# Nanobody substitutions at a helix-and-loop site on a chromosome partitioning protein

A loop leucine of the target, a chromosome partitioning protein from Paracoccaceae, lay against side chains from both CDR1 and CDR2 of the starting nanobody. The surrounding site mixed nonpolar patches with acidic residues and accessible backbone. All structures and binding effects described here were computed, not measured, and may be mistaken.

Target sequence: MSTKTPILIAAMNRKGGIGKTTLVRALTSAIVHAGKSVLLIDTDPNRALISWQLRAQEAGFGSPLMSCKETLDMDVLNTMLDEAFDAGAVDFIIIDTQGGGGVWADTIAAQVHIIVAPVILARTDVEDSLKSFAWYQRLADRVDQPELLPKYCSVITKFDSKTRSGESKLRQTEQQHLLTVAQKLKPLSYALRLRPAYQDMDETGLLGEIARRMREEANVLKRGQAVRFEEALQEATYVLNELLAEGSGVSFDPEAAHA

Starting nanobody: EVQLVESGGGLVQPGRSLTLSCAASGFIRVTEVIGWYRQAPGKQRELVAAILHYKKVYIDSVRGRFTISRDNAKNSIYLQMNSLRPEDTALYYCARWNLYRSPKSPGSYWGQGTQVTVSS

Computed backbone of the complex, before any changes:
């Protein structure tokens, strides 16, 4: 009956870590807030994504629109994808893939519509992101039908604009890295900023559910704190929309984050 | 031994439909592209449509009229051709190649072809 065709996204970086996990959780928050269903597939041995999903569900900050499975086996992953496509029950599938290259990365590229790759503006992180993109470029240069490859979308994460006077300012080293990233990775226009709200998301659950709970507080000052989660959710929605414009044409209303 | 067997070609009137089938022997790997090429008389073979797992591509002249699909249980790929036009007349080939290589490269596999003729 439901015949949804899932949009398949792989979150990749060469080195597993907080940047990728936060990106996946932020995108998931935006998808769920838009009323769309998502299957998360955790393929990281650390199991951070499935642990987060279970914590969120148990604490009341999850959603029936979000489910998560885990596997370290490519054949099991392929079976999960086949079953999800046959069932047509979810709008999105996000694979949180472990780092590295080779056969695993090639197999993922053959299956997904979009690769989203975080980049943090720090030397080691930029170097790792460039290596990951180089793998993608080598693959793309060799194929006759590059439109069969997923779109490779870099997203700046933990974008830190420190200010002591109320003005946004990048540190000098981050400015240098931003120029390198802009030239070589051509990242999405929207970034995930360094926000306490993403840290709270990582600890607790979906941004929209945290915001909703805060809007229900009796204390007016606590209700006002919901704004920081709503702003993070709006930011994640802009990133999601840009990501989908690269690969699907689906778009969501960023202003719904305040509803 | 890899073998591709096309079927479903024929003579049809403009505006009608045909479904081409390509049965593949052996295991189709996740990184293998299967697609349809066509060659009209006096022309070079051109890609029509290709499928890589869940991803599809079409040339502009057939987008919206043709649909490629796969049936994993039958190890088969289909090309549904709707609103056929005389310019779709060609010998249609099923081809199988690795994502990283051209279908013209060594190690690619081609079927014998099935003729589609669209004429009054």
């Amino acid at each position: 009956m439901s015949t949804k065709t899932p949009i398949l996204i792989a979150a990749m970086n060469r080195k597993g870590g907080i940047g990728k996990t936060t990106l996946v959780r932020a995108l998931t928050s935006a998808i769920v807030h838009a009323g769309k269903s998502v299957l998360l597939i955790d393929t990281d041995p650390n199991r951070a994504l499935i642990s987060w999903q279970l914590r969120a569900q148990e604490a009341g900050f999850g959603s029936p629109l979000m489910s998560c499975k885990e596997t370290l086996d490519m054949d099991v992953l392929n079976t999960m994808l086949d079953e999800a496509f046959d069932a047509g029950a979810v709008d999105f599938i996000i694979i949180d893939t472990q780092g590295g290259g080779g056969v695993w990365a090639d197999t993922i590229a053959a299956q997904v519509h979009i690769i989203v790759a975080p980049v943090i503006l720090a030397r080691t992180d930029v170097e790792d992101s460039l290596k990951s993109f180089a793998w993608y470029q080598r693959l793309a240069d060799r194929v006759d039908q590059p439109e069969l490859l997923p779109k490779y979308c870099s997203v700046i994460t933990k974008f830190d604009s420190k200010t002591r006077s109320g003005e946004s300012k990048l540190r000098q080293t981050e400015q240098q890295h931003l120029l390198t990233v802009a030239q070589k990775l051509k990242p999405l226009s929207y970034a995930l900023r360094l926000r306490p709200a993403y840290q709270d998301m990582d600890e607790t659950g979906l941004l929209g559910e945290i915001a909703r709970r805060m809007r229900e507080e009796a204390n007016v000052l606590k209700r006002g704190q919901a704004v920081r989660f709503e702003e993070a959710l709006q930011e994640a929605t802009y990133v999601l929309n840009e990501l989908l414009a690269e690969g699907s044409g689906v778009s969501f209303d960023p202003e719904a984050a305040h509803a | 031994e890899v073998q591709l067997v096309e079927s479903g070609g024929g003579l049809v009137q403009p505006g009608r439909s045909l479904t081409l089938s390509c049965a593949a022997s052996g295991f189709i790997r996740v990184t293998e592209v299967i697609g349809w090429y066509r060659q009209a008389p006096g022309k070079q073979r051109e890609l029509v449509a290709a499928i890589l797992h869940y991803k599809k591509v079409y040339i502009d002249s057939v987008r919206g009229r043709f649909t490629i699909s796969r049936d994993n249980a039958k190890n088969s790929i289909y090309l549904q051709m709707n609103s056929l036009r005389p310019e779709d007349t060609a010998l249609y080939y099923c081809a199988r190649w690795n994502l990283y290589r051209s279908p013209k490269s060594p190690g690619s596999y081609w079927g014998q072809g099935t003729q589609v003729t669209v004429s009054s």

Each variant was made from the best design so far, called the template, and compared with it.

## CDR2 and the target's loops

The substitution K55→F replaced a CDR2 lysine that hydrogen-bonded to the backbone of target A109, V112 and L148 and lay against V112, H113 and L148. Predicted binding was greatly reduced, and the variant could not be placed reliably. A phenyl ring cannot donate these hydrogen bonds, so it probably left the target backbone without a partner.

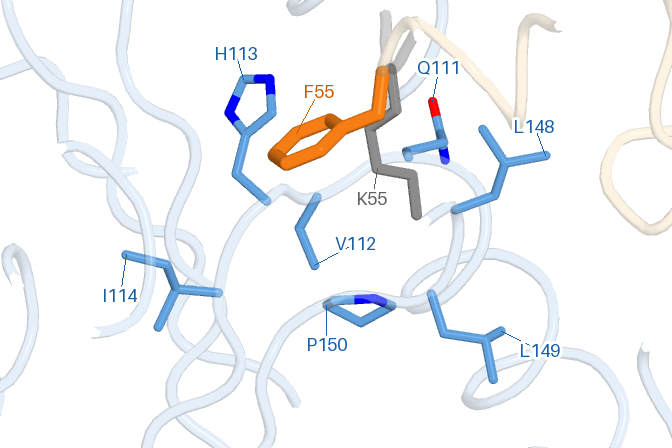
K55→F laid onto the template's pose near target V112, H113 and L148, with the old side chain gray, the new one orange and target residues blue. The close-ups each come from a single predicted structure, whose polar contacts are dashed; only those that persist from model to model count as bonds in the text.

L52→H changed a CDR2 leucine that rested on target A110 and L148. The variant ranked lower, and its position on the target was uncertain. A polar ring may be a poor match for these two nonpolar side chains.

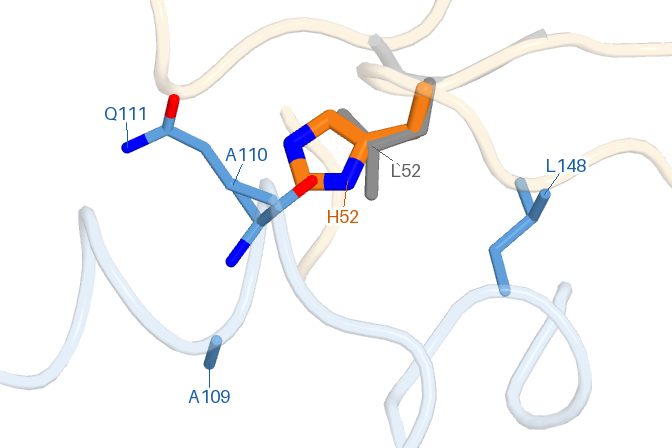
L52→H laid onto the template's pose beside target A110 and L148.

## Contacts across the three CDRs

In CDR3, S102→N replaced a serine hydrogen-bonded to target D144. Predicted binding was essentially unchanged, and the template was kept. The asparagine found no consistent partner. Elsewhere, binder V30, Y100 and P103 gained contacts with target D82, T107 and V143, respectively, while binder L52 lost target L148 and binder Y100 lost target L139. These shifts may have cancelled out.

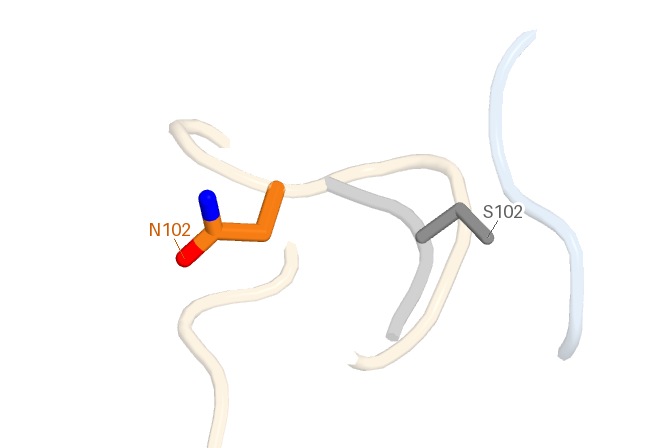
S102→N, with the template laid onto the variant's pose and no target residue near enough to draw.

One variant combined T31→S, K55→L and P103→S. The threonine had only grazed target T107 and A110, and the proline target D144, whereas the lysine had bonded to the target backbone. The combination was computed to be strongly unfavorable and gave no dependable binding geometry. Loss of the lysine's bonds was a plausible cause, although the three effects were not separated.

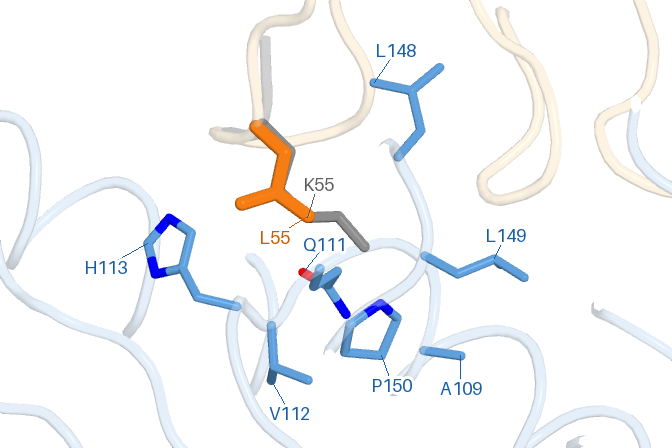
K55→L laid onto the template's pose near target A109, V112, H113 and L148.

L52→M put methionine in place of the leucine touching target A110 and L148. Predicted binding was reduced, with no well-defined complex. Because methionine is nonpolar, polarity alone could not explain both results at this position. Leucine's compact, branched shape may have fitted better than either a ring or a flexible chain.

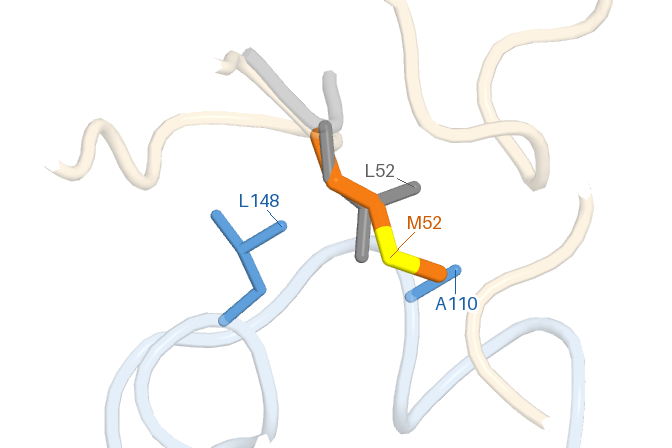
L52→M laid onto the template's pose next to target A110 and L148.

V57→E altered the CDR2 valine lying against target E147 and L148. This variant ranked far lower, and its contacts could not be assigned. The new carboxylate was probably repelled by target E147 and offered poor cover for the neighboring leucine.

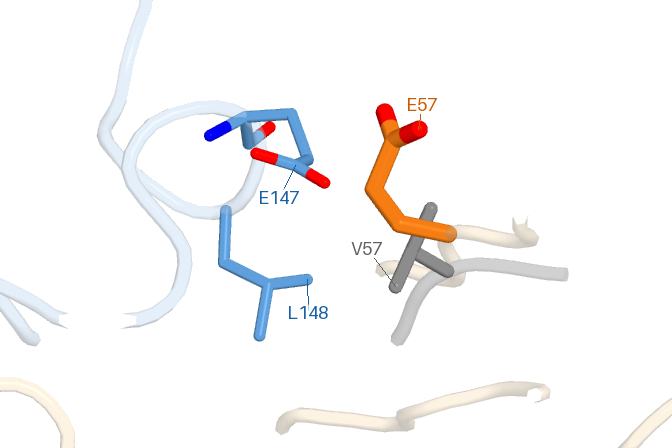
V57→E with target E147 and L148.

L99→Y enlarged a CDR3 leucine nestled among target A110, V143 and L149. The substitution was expected to hurt binding severely, and no reliable arrangement emerged. This nonpolar patch may have lacked both room for the ring and a partner for its hydroxyl.

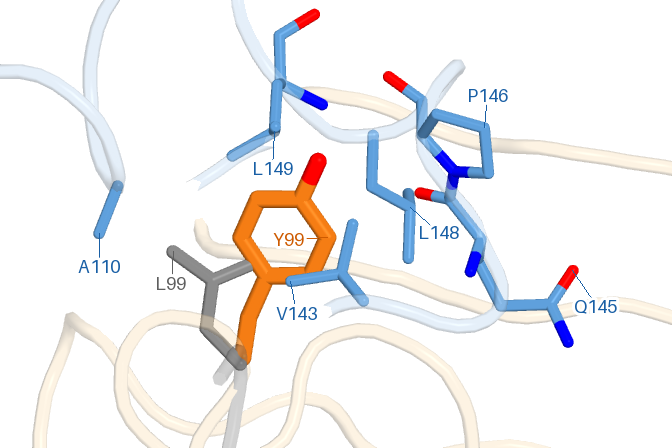
L99→Y laid onto the template's pose among target A110, V143 and L149.

## The target backbone around L148

K55→M exchanged the lysine bonded to the backbone of target A109, V112 and L148 for an uncharged chain of similar shape. Predicted binding was sharply reduced, and the nanobody's placement was uncertain. A long, flexible chain was apparently not enough without a charged, hydrogen-bonding tip.

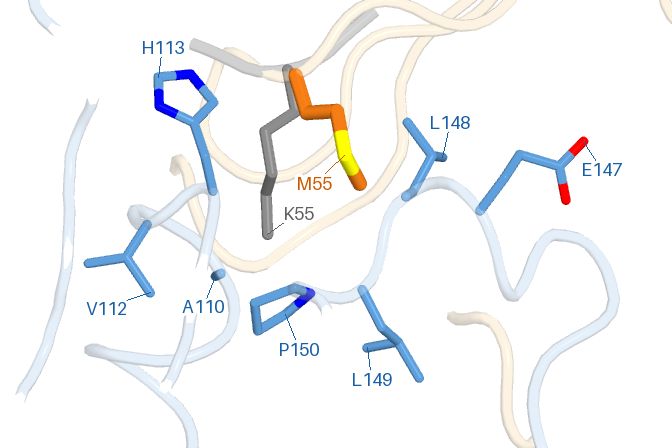
K55→M laid onto the template's pose near target V112, H113 and L148.

K55→R replaced the same backbone-bonded lysine with arginine. Predicted binding was improved, and this variant became the template. The arginine lay along target L148, L149 and P150 and hydrogen-bonded to the L149 backbone, while binder Y54 gained contacts with target H113 and G247. Taken with the phenylalanine, leucine and methionine variants, this suggested a preference for a positively charged hydrogen-bond donor. Arginine's longer reach and flat guanidinium group may have suited the loop especially well.

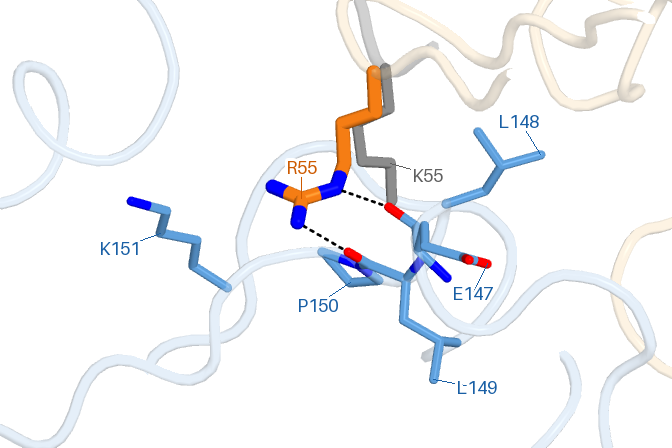
K55→R near target L148, L149 and P150, with the earlier binder laid onto the new pose.

## CDR3 and the helix bearing target D106

Y100→F removed the hydroxyl from a CDR3 tyrosine that hydrogen-bonded to target D106 and touched both D106 and L139. The variant ranked lower than the R55 template. Its ring contacted target D106, A110, L139 and V143 but made no hydrogen bond. Farther away, binder R29 lost its salt bridge to target D82, binder V30 moved from target F85 to Q111, and binder Y54 reached target T5. This wider rearrangement may have outweighed the added local packing.

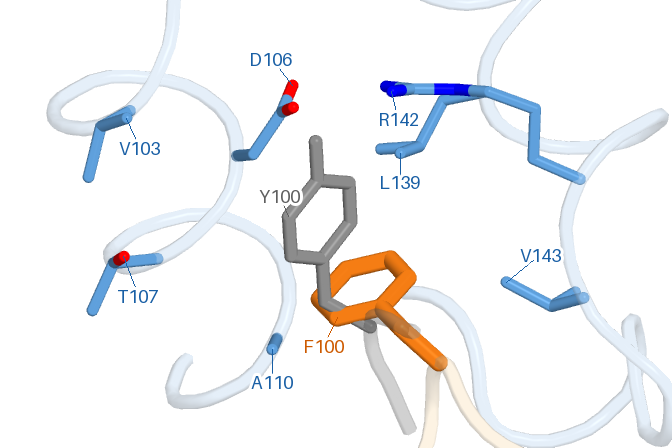
Y100→F with target D106, A110, L139 and V143.

Y100→I placed a smaller, branched side chain where the tyrosine met target D106 and L139. The change was computed to be favorable and was carried forward alongside R55. Isoleucine sat against target D106 and A110, also without a hydrogen bond, so loss of that bond alone was unlikely to explain the phenylalanine result. A compact aliphatic group may have fitted the helix more easily, though the contacts did not settle the reason.

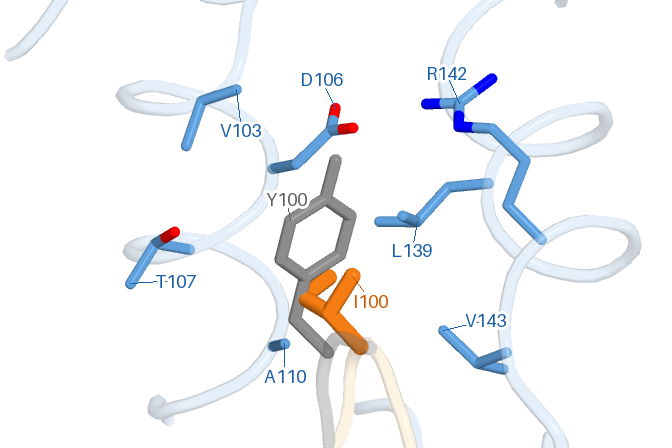
Y100→I with target D106, A110 and L139.

## CDR1 and the helical surface

F27→N, T31→R and I100→E were made together. In the template, these binder residues touched target D82, target Q111, and target D106 and A110, respectively. Predicted binding was greatly reduced, and no trustworthy complex was obtained. Repulsion between the glutamate and target D106 was one possible cause, but the lost aromatic ring or the bulky arginine could also have contributed.

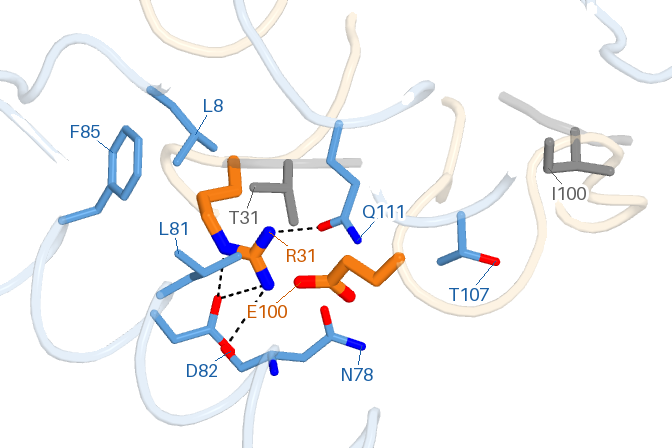
T31→R and I100→E, shown with target residues including D82, T107 and Q111.

Another variant combined V30→F, T31→Y and K56→T. The valine had rested on target F85 and the threonine on target Q111, while the CDR2 lysine only brushed target L148. It ranked higher and became the template. Binder F30 spread across target L8, L81 and F85, binder Y31 kept the contact with target Q111, and binder T56 skimmed target E147 and L148. Fuller coverage of the hydrophobic patch was a plausible explanation, but no substitution was tested alone.

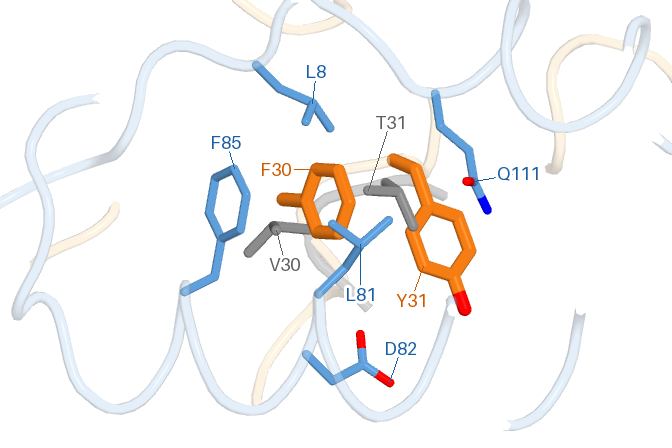
V30→F and T31→Y with target L8, L81, F85 and Q111.

R29→Y replaced the CDR1 arginine that lay against target D82 and formed a salt bridge with it. The substitution was expected to hurt binding and was not retained. Tyrosine still touched the aspartate but could not pair with its charge, which suggested that the salt bridge mattered beyond simple contact.

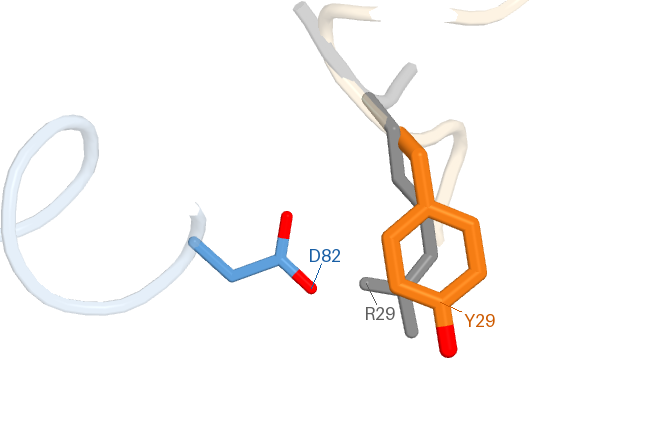
R29→Y beside target D82.

## The interface as a whole

The best design carried V30→F, T31→Y, K55→R, K56→T and Y100→I. It ranked far higher than the start, and its interface was predicted with moderate confidence.

Final nanobody: EVQLVESGGGLVQPGRSLTLSCAASGFIRFYEVIGWYRQAPGKQRELVAAILHYRTVYIDSVRGRFTISRDNAKNSIYLQMNSLRPEDTALYYCARWNLIRSPKSPGSYWGQGTQVTVSS

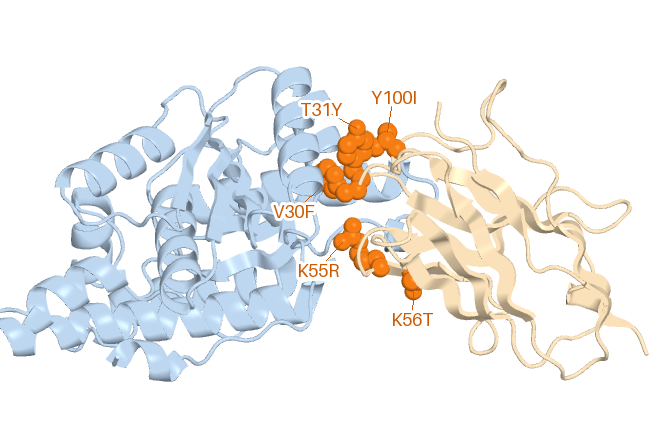
The final complex, with the target pale blue, the binder pale orange and side chains that differ from the start as orange spheres.

The predictions favored a binder that gripped the target loop around L148 through both backbone bonds and nonpolar packing. Arginine was preferred at binder position 55, where in the final model it bonded to the backbone of target V112, H113, L148 and L149. Branched aliphatic side chains were favored nearby, namely binder L52, V57 and L99 against that loop and I100 against the adjoining helix. Binder H53 and Y54 added backbone bonds but were never varied.

In CDR1, the predictions favored a positive charge at position 29 opposite target D82. They also favored aromatic residues at 30 and 31, although only as a set with binder T56. Position 102 tolerated asparagine in place of serine.

The predictions argued against nonpolar residues at binder position 55, histidine or methionine at 52, tyrosine at 29 or 99, and phenylalanine at 100. They also disfavored acidic side chains beside the target's own carboxylates, clearly at position 57 and possibly at 100.